# Designing a minibinder against a YciI family protein

How can a small protein grip a surface where oily and charged side chains sit side by side? Covering nonpolar groups is favorable, but shutting a charge away from water is costly unless it finds a partner. That is the problem at this site on a YciI family protein from Gammaproteobacteria, where one helix mixes hydrophobic residues with glutamates, and arginines lie nearby.

Target: MQLYIISLKYKVSLARVEEVFSAHIAYTERLHAEGKVIISGRREPRTGGVLVAANCTSEEIKEIVANDPYHINNIADFEIIDFIPTRLWDKRLNDFSV

Starting binder, 63 residues: MSEEEKRRELEEILRELEAAKDLSPREVREFARRFAALGFKPEKDPAARRVNRLLVEAGRKFF

Predicted structure:
Amino acid sequence: MQLYIISLKYKVSLARVEEVFSAHIAYTERLHAEGKVIISGRREPRTGGVLVAANCTSEEIKEIVANDPYHINNIADFEIIDFIPTRLWDKRLNDFSV
Amino acid sequence: MSEEEKRRELEEILRELEAAKDLSPREVREFARRFAALGFKPEKDPAARRVNRLLVEAGRKFF
């Protein structure tokens, strides 16, 4: 099974990021509900975020990025890292069909 | 949902957020989903702008 890390880094002020905040949160919650994003989090320090996507083709990952409000509004730069998980630490993650 | 129903729900979200104290991350996410479903734009609607600000304030330390 292939997983994707979607890394985003803000390229605008935090004030501009916050103008789009609720739209981005609602979008990622929808992706979680659809089972397409399995982990999401904030970078520390608060310079961006990270999503882990599953059950998606490479084309679907590009669509996920393209439809993110932070992409649409030019808030963040996105990088996609695809990988194959070879070991899971937490057994609850086994529910992702690895 | 009609436009009238969407407006009523927006005003209800606003009232709930203005009354809320110490929202959890889950509650912030739930409000964000309810708000986004209505389709109002913060840049075009003062009540939607207010909702967005309250969500940012409640979520800043989590998100």

All complexes here are computer models, and all binding outcomes are predictions drawn from them, not measurements. Each variant is built on, and compared with, the best design so far, called the current lead. Changes are always in the binder.

## The helices and loops facing the target

What does A36P+F63L do, in helix 2 and at the binder's C-terminus?

Result: It is predicted to diminish binding, and the model cannot place it reliably. In the starting design, A36 grazes target A26, while F63 rests on target F21 and I25 and hydrogen-bonds through its backbone to target R46. Proline may distort the helix and leucine offers less surface, but their effects cannot be separated.

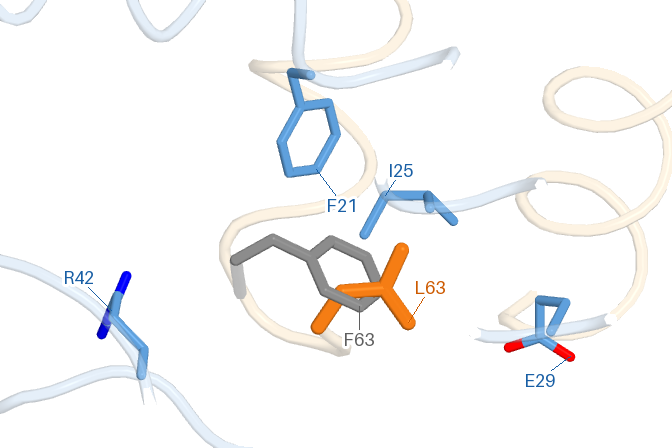
F63L near target F21, I25, E29 and R42, with the old side chain gray, the new one orange and target residues blue. Each close-up shows one of several predicted models, with close polar atoms joined by dashes; the discussion ignores those that don't recur across predictions.

How does N52K+L55I, in helix 3, fare?

Result: A predicted gain makes this the current lead. N52 hydrogen-bonds to target S22 and the E18 backbone; lysine instead lies against target E19 and bonds to its backbone. I55 packs against target F21, which leucine only brushes, and binder R60 settles against target E18. Either change could be responsible.

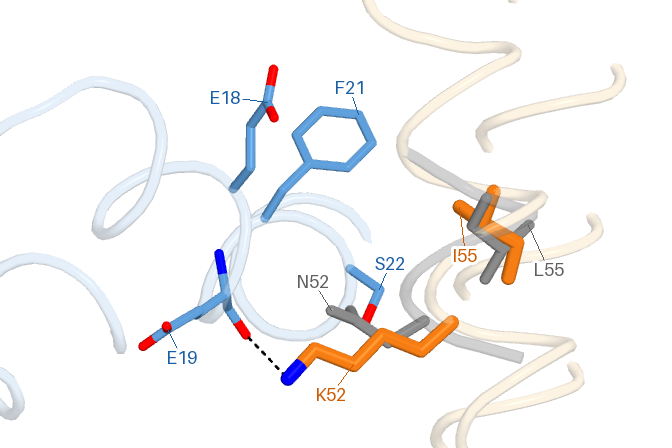
N52K+L55I near target E18, E19, F21 and S22.

What follows from E43S, in a binder loop?

Result: Predicted binding is essentially unchanged, and the change is not kept. Neither side chain makes a lasting contact with the target.

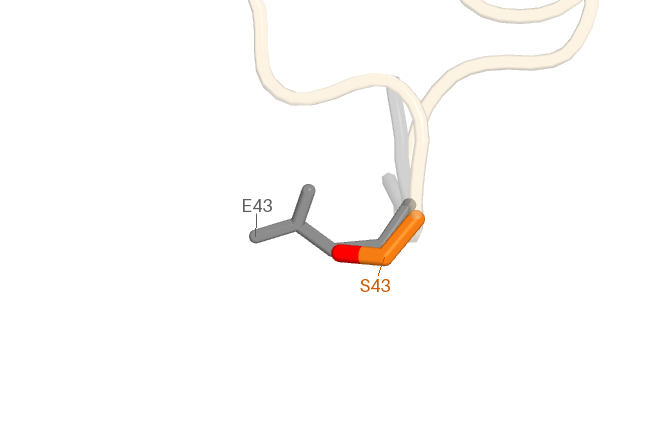
E43S, with no target residue close enough to draw.

What happens with R29K, in helix 2?

Result: The prediction is a loss, with no dependable bound arrangement. Binder R29 lies across target I25 and forms a salt bridge with target E29. Lysine keeps the charge, so arginine's longer reach and flat guanidinium group probably matter.

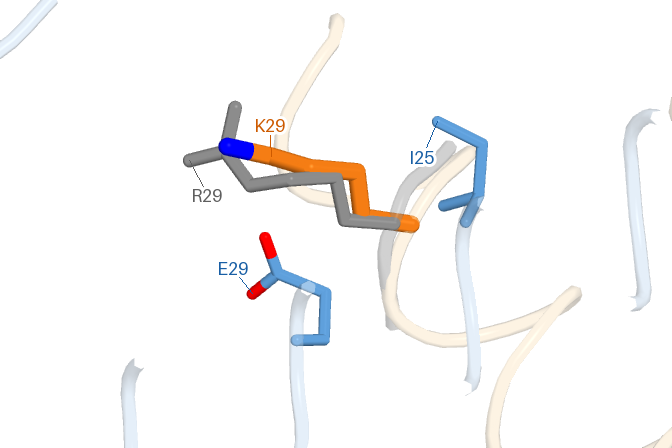
R29K near target I25 and E29.

What is the effect of K52A, in helix 3?

Result: It is predicted to boost binding and becomes the current lead. Alanine gives up lysine's hydrogen bond and only skims target E18 and E19. Binder F35 now meets target S22, and binder P42 and E43 approach target E19, while V28 and R60 lose some packing. A small side chain seems to let the binder seat itself differently.

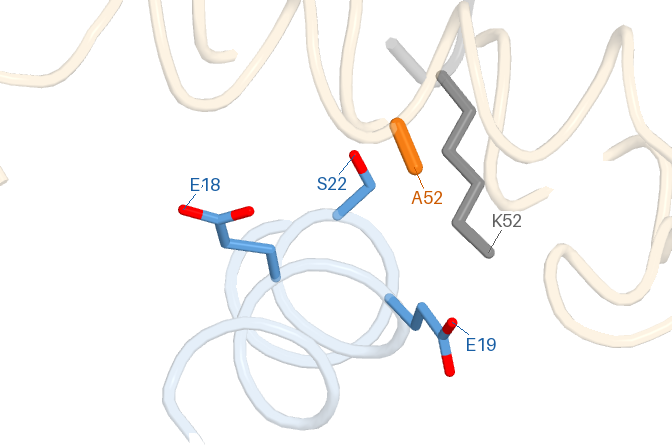
K52A near target E18, E19 and S22.

## The end of helix 3 and the central contact

How does R60L affect the complex?

Result: A large loss is predicted. Binder R60 pairs with target E18 and makes a backbone hydrogen bond to target R46, despite their like charges. Leucine packs against R46 and bonds through its backbone to target R42, but the salt bridge goes, as does binder F63's bond to R46. Arginine may help position the whole C-terminus.

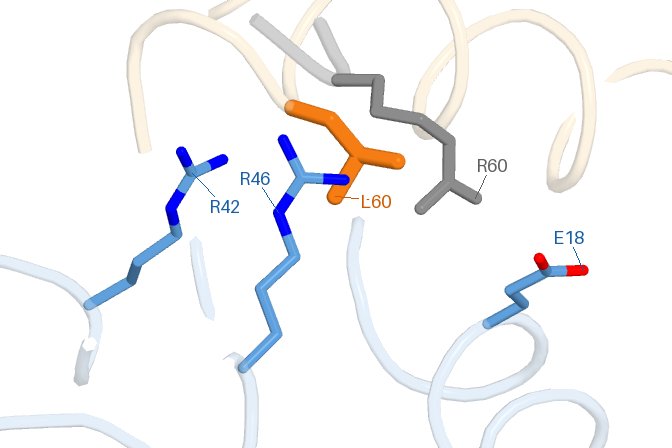
R60L near target E18, R42 and R46.

What about I55S+R60S, both in helix 3?

Result: The pair is predicted to diminish binding sharply, and its placement is uncertain. Serine is too small and polar to replace isoleucine against target F21, and cannot form arginine's salt bridge with target E18. Both could contribute.

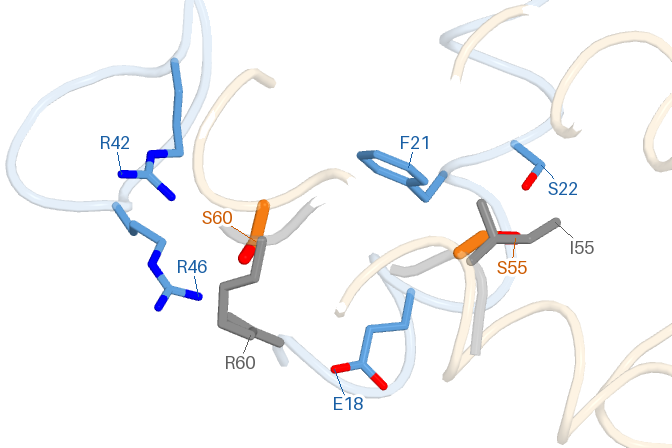
I55S+R60S near target E18, F21, S22, R42 and R46.

What does A32G do in helix 2?

Result: It brings a large predicted loss and no convincing complex. Alanine's methyl group nestles against target S22 and I25. Glycine removes that group and probably loosens the helix too.

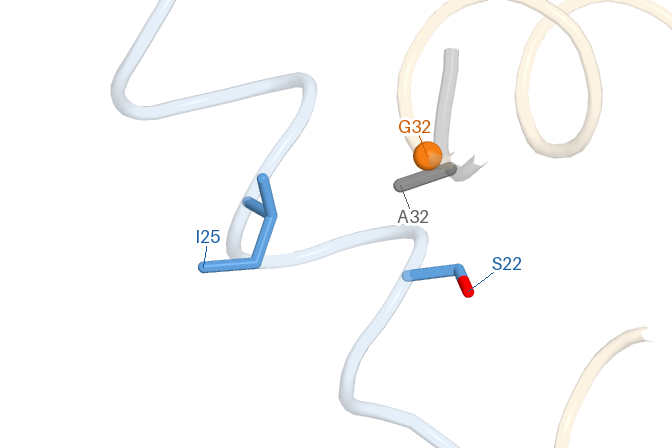
A32G near target S22 and I25.

How does A52K+F63D compare with the current lead?

Result: Predicted binding falls steeply, and no trustworthy fit emerges. Lysine has already proved less favorable than alanine beside target E18 and E19. Aspartate probably adds to the cost by putting a charge where phenylalanine covers target F21 and I25.

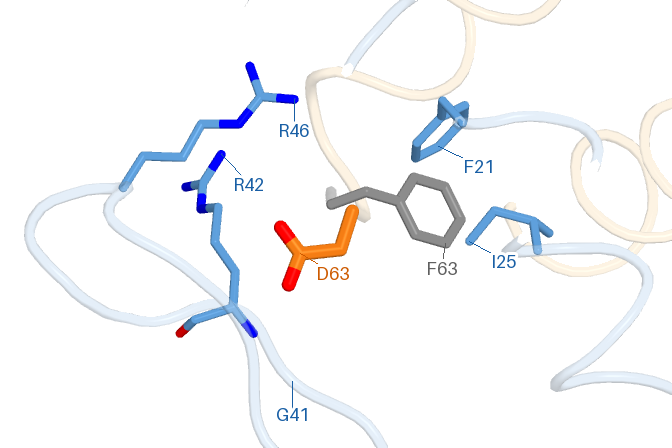
F63D near target F21, I25, G41, R42 and R46.

What comes of A36L, in helix 2?

Result: This variant is predicted to diminish binding greatly and cannot be docked with confidence. Alanine lightly touches target S22, A23 and A26, and leucine may be too long for that gap.

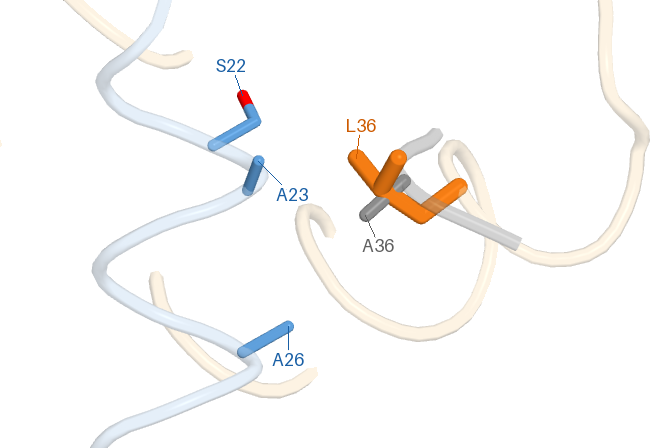
A36L near target S22, A23 and A26.

## Around the target's paired glutamates

What is predicted for A52R?

Result: A loss. Like lysine, arginine lies against target E19 and hydrogen-bonds to its backbone. Binder V28 regains target F21, but F35 leaves target S22 and binder P42 leaves E19. The long side chain apparently undoes the seating that alanine allows.

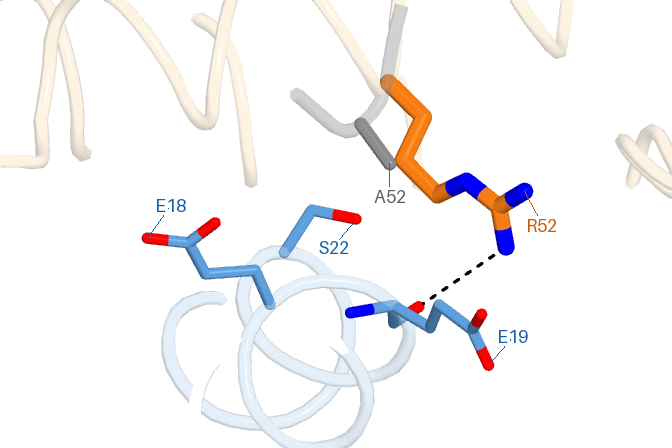
A52R near target E18, E19 and S22.

How does V56A+F63L, in helix 3 and the C-terminus, fare?

Result: Predicted binding holds level, and the current lead stays. Alanine keeps valine's contacts with target E18 and F21, while leucine keeps F21 but loses target I25 and R46. Binder R60 also loses its bond to R46, yet binder R49, A52 and R53 engage target E19, the last through a salt bridge. Gains and losses may cancel.

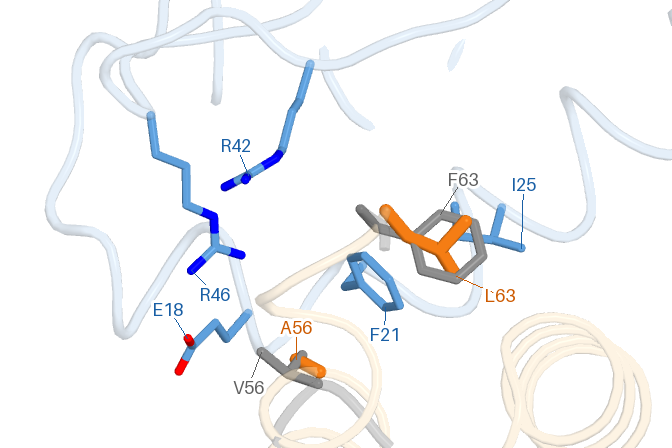
V56A+F63L near target E18, F21, I25, R42 and R46.

What does E43S do when made on the current lead?

Result: It is predicted to boost binding and is carried forward. Since K52A, binder E43 has sat close to target E19, so serine probably relieves a repulsion that was absent at the earlier attempt. The gain comes even though binder R60 loses its salt bridge with target E18, so that bridge alone may not explain R60's value.

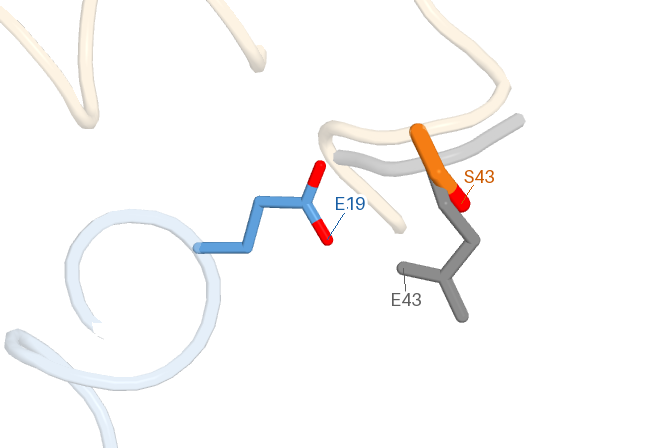
E43S near target E19.

What happens with E57R, in helix 3?

Result: The predicted loss is large. Neither glutamate nor arginine holds a steady contact with the target, so the contacts offer no explanation.

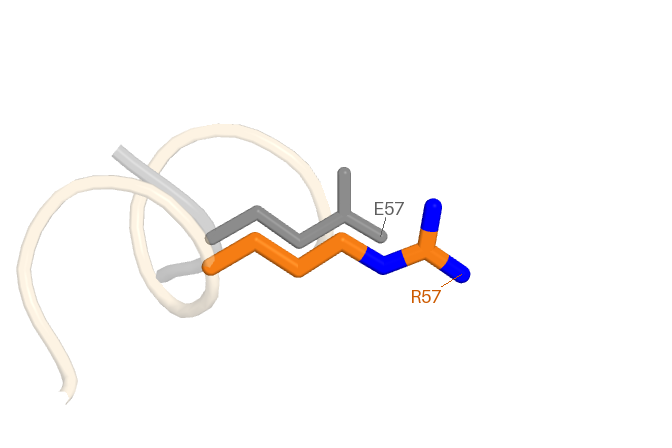
E57R, with no target residue close enough to draw.

What is the effect of A52L?

Result: It is predicted to diminish binding markedly. Alanine just brushes target E18, whereas leucine presses on target E19, and binder P42 loses its contact there. Binder R60 regains its E18 salt bridge and moves its backbone bond from target R46 to R42. As with lysine and arginine, bulk seems to shift the binder unfavorably.

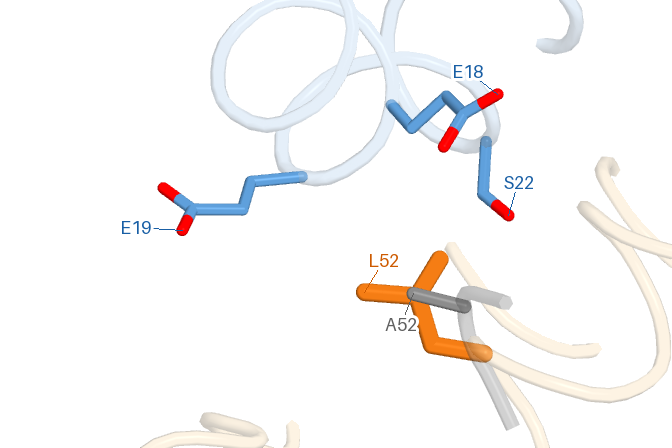
A52L near target E18, E19 and S22.

How do the neighboring changes V56A+E57R behave?

Result: Together they give a predicted gain and become the current lead. A56 still packs against target E18 and F21, and R57 now forms a salt bridge with E18. Binder R49 pairs with target E19, and V28 returns to F21. Since E57R alone gives a large predicted loss, the smaller neighbor may let helix 3 sit where arginine can reach its partner.

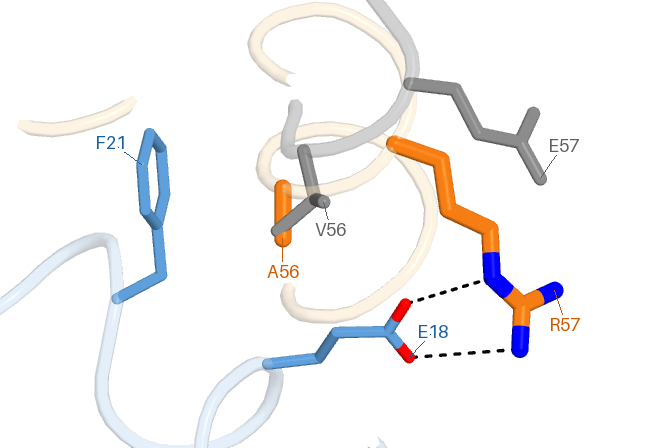
V56A+E57R near target E18 and F21.

## Along the target's F21 to A26 stretch

What follows from I55L, which restores the starting residue?

Result: A large predicted loss. Both isomers pack against target F21, and binder R60 gains a backbone bond to target R42, so the contacts do not account for it. Isoleucine's shape may fit better, which suggests it contributed to the predicted gain of N52K+L55I.

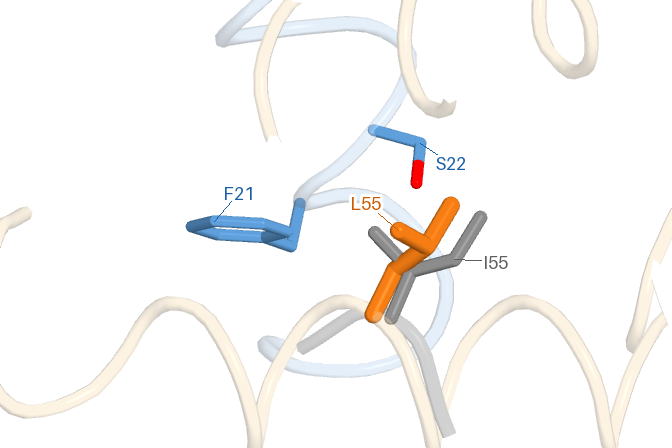
I55L near target F21 and S22.

What does A36V do?

Result: It leaves predicted binding about the same and is not kept. Valine packs against target S22 and A23, which alanine only grazes. Set beside A36L, this suggests room for a compact side chain, with no clear reward for filling it.

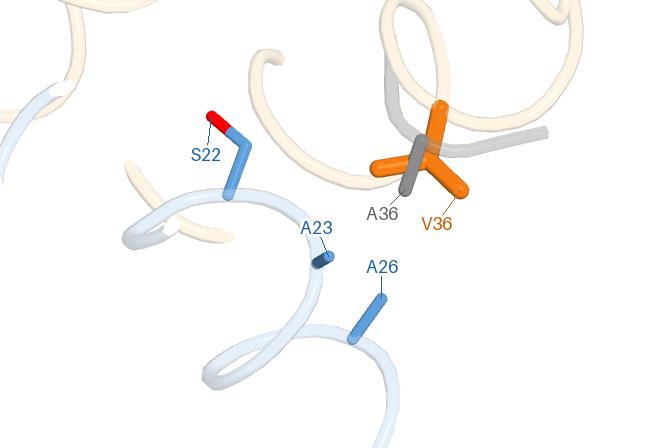
A36V near target S22, A23 and A26.

How does A32Q+P42H, in helix 2 and a binder loop, fare?

Result: It is predicted to diminish binding severely, with no reliable placement. Glutamine may crowd target S22 and I25, where alanine fits, and histidine replaces the rigid proline that rests on target E19. Neither is tested alone.

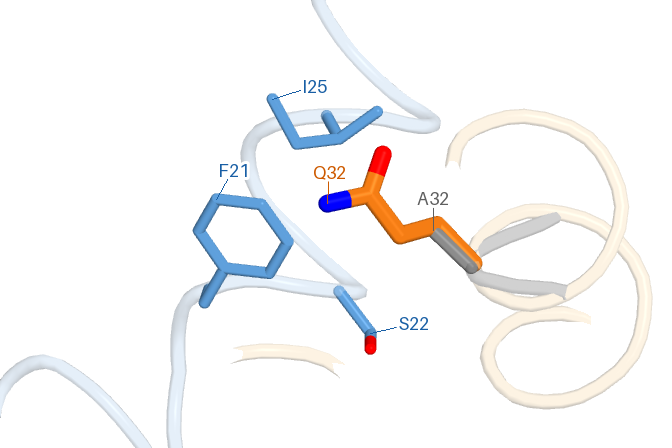
A32Q, with the variant laid onto the earlier design's pose, near target F21, S22 and I25.

## What the target asks of a binder

The best design overall carries E43S+N52A+L55I+V56A+E57R. It is predicted to bind far better than the start, with a confidently modeled interface.

Final binder: MSEEEKRRELEEILRELEAAKDLSPREVREFARRFAALGFKPSKDPAARRVARLIARAGRKFF

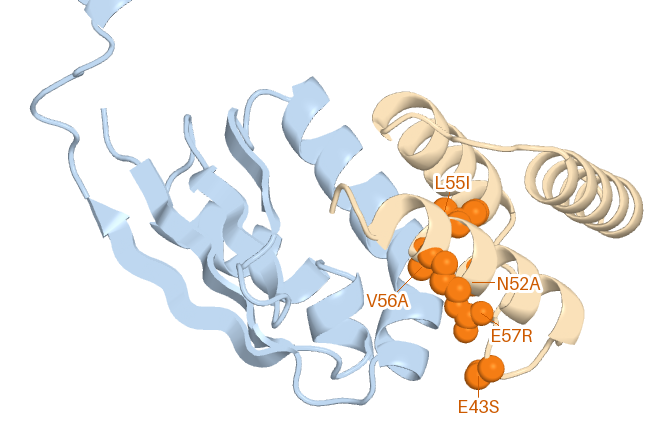
The final complex, with the target pale blue, the binder pale orange and side chains that differ from the start as orange spheres.

The predictions favor a hydrophobic center over target F21 and I25, supplied by binder V28, A32, I55, A56 and F63, with F35 against target S22. Isoleucine is preferred to leucine at binder position 55. Alanine suits 32 and 52, and position 36 accepts alanine or valine.

Around that center they favor arginines: binder R29 for target E29, R49 and R53 for target E19, and R57 for target E18, provided it comes with A56. Binder R60 is worth keeping, and with K61 and F63 it ties the binder's backbone to target R42 and R46.

They disfavor bulk at binder position 52, leucine at 36 or 60, glycine at 32, lysine at 29, and a negative charge at 43 once that loop approaches target E19.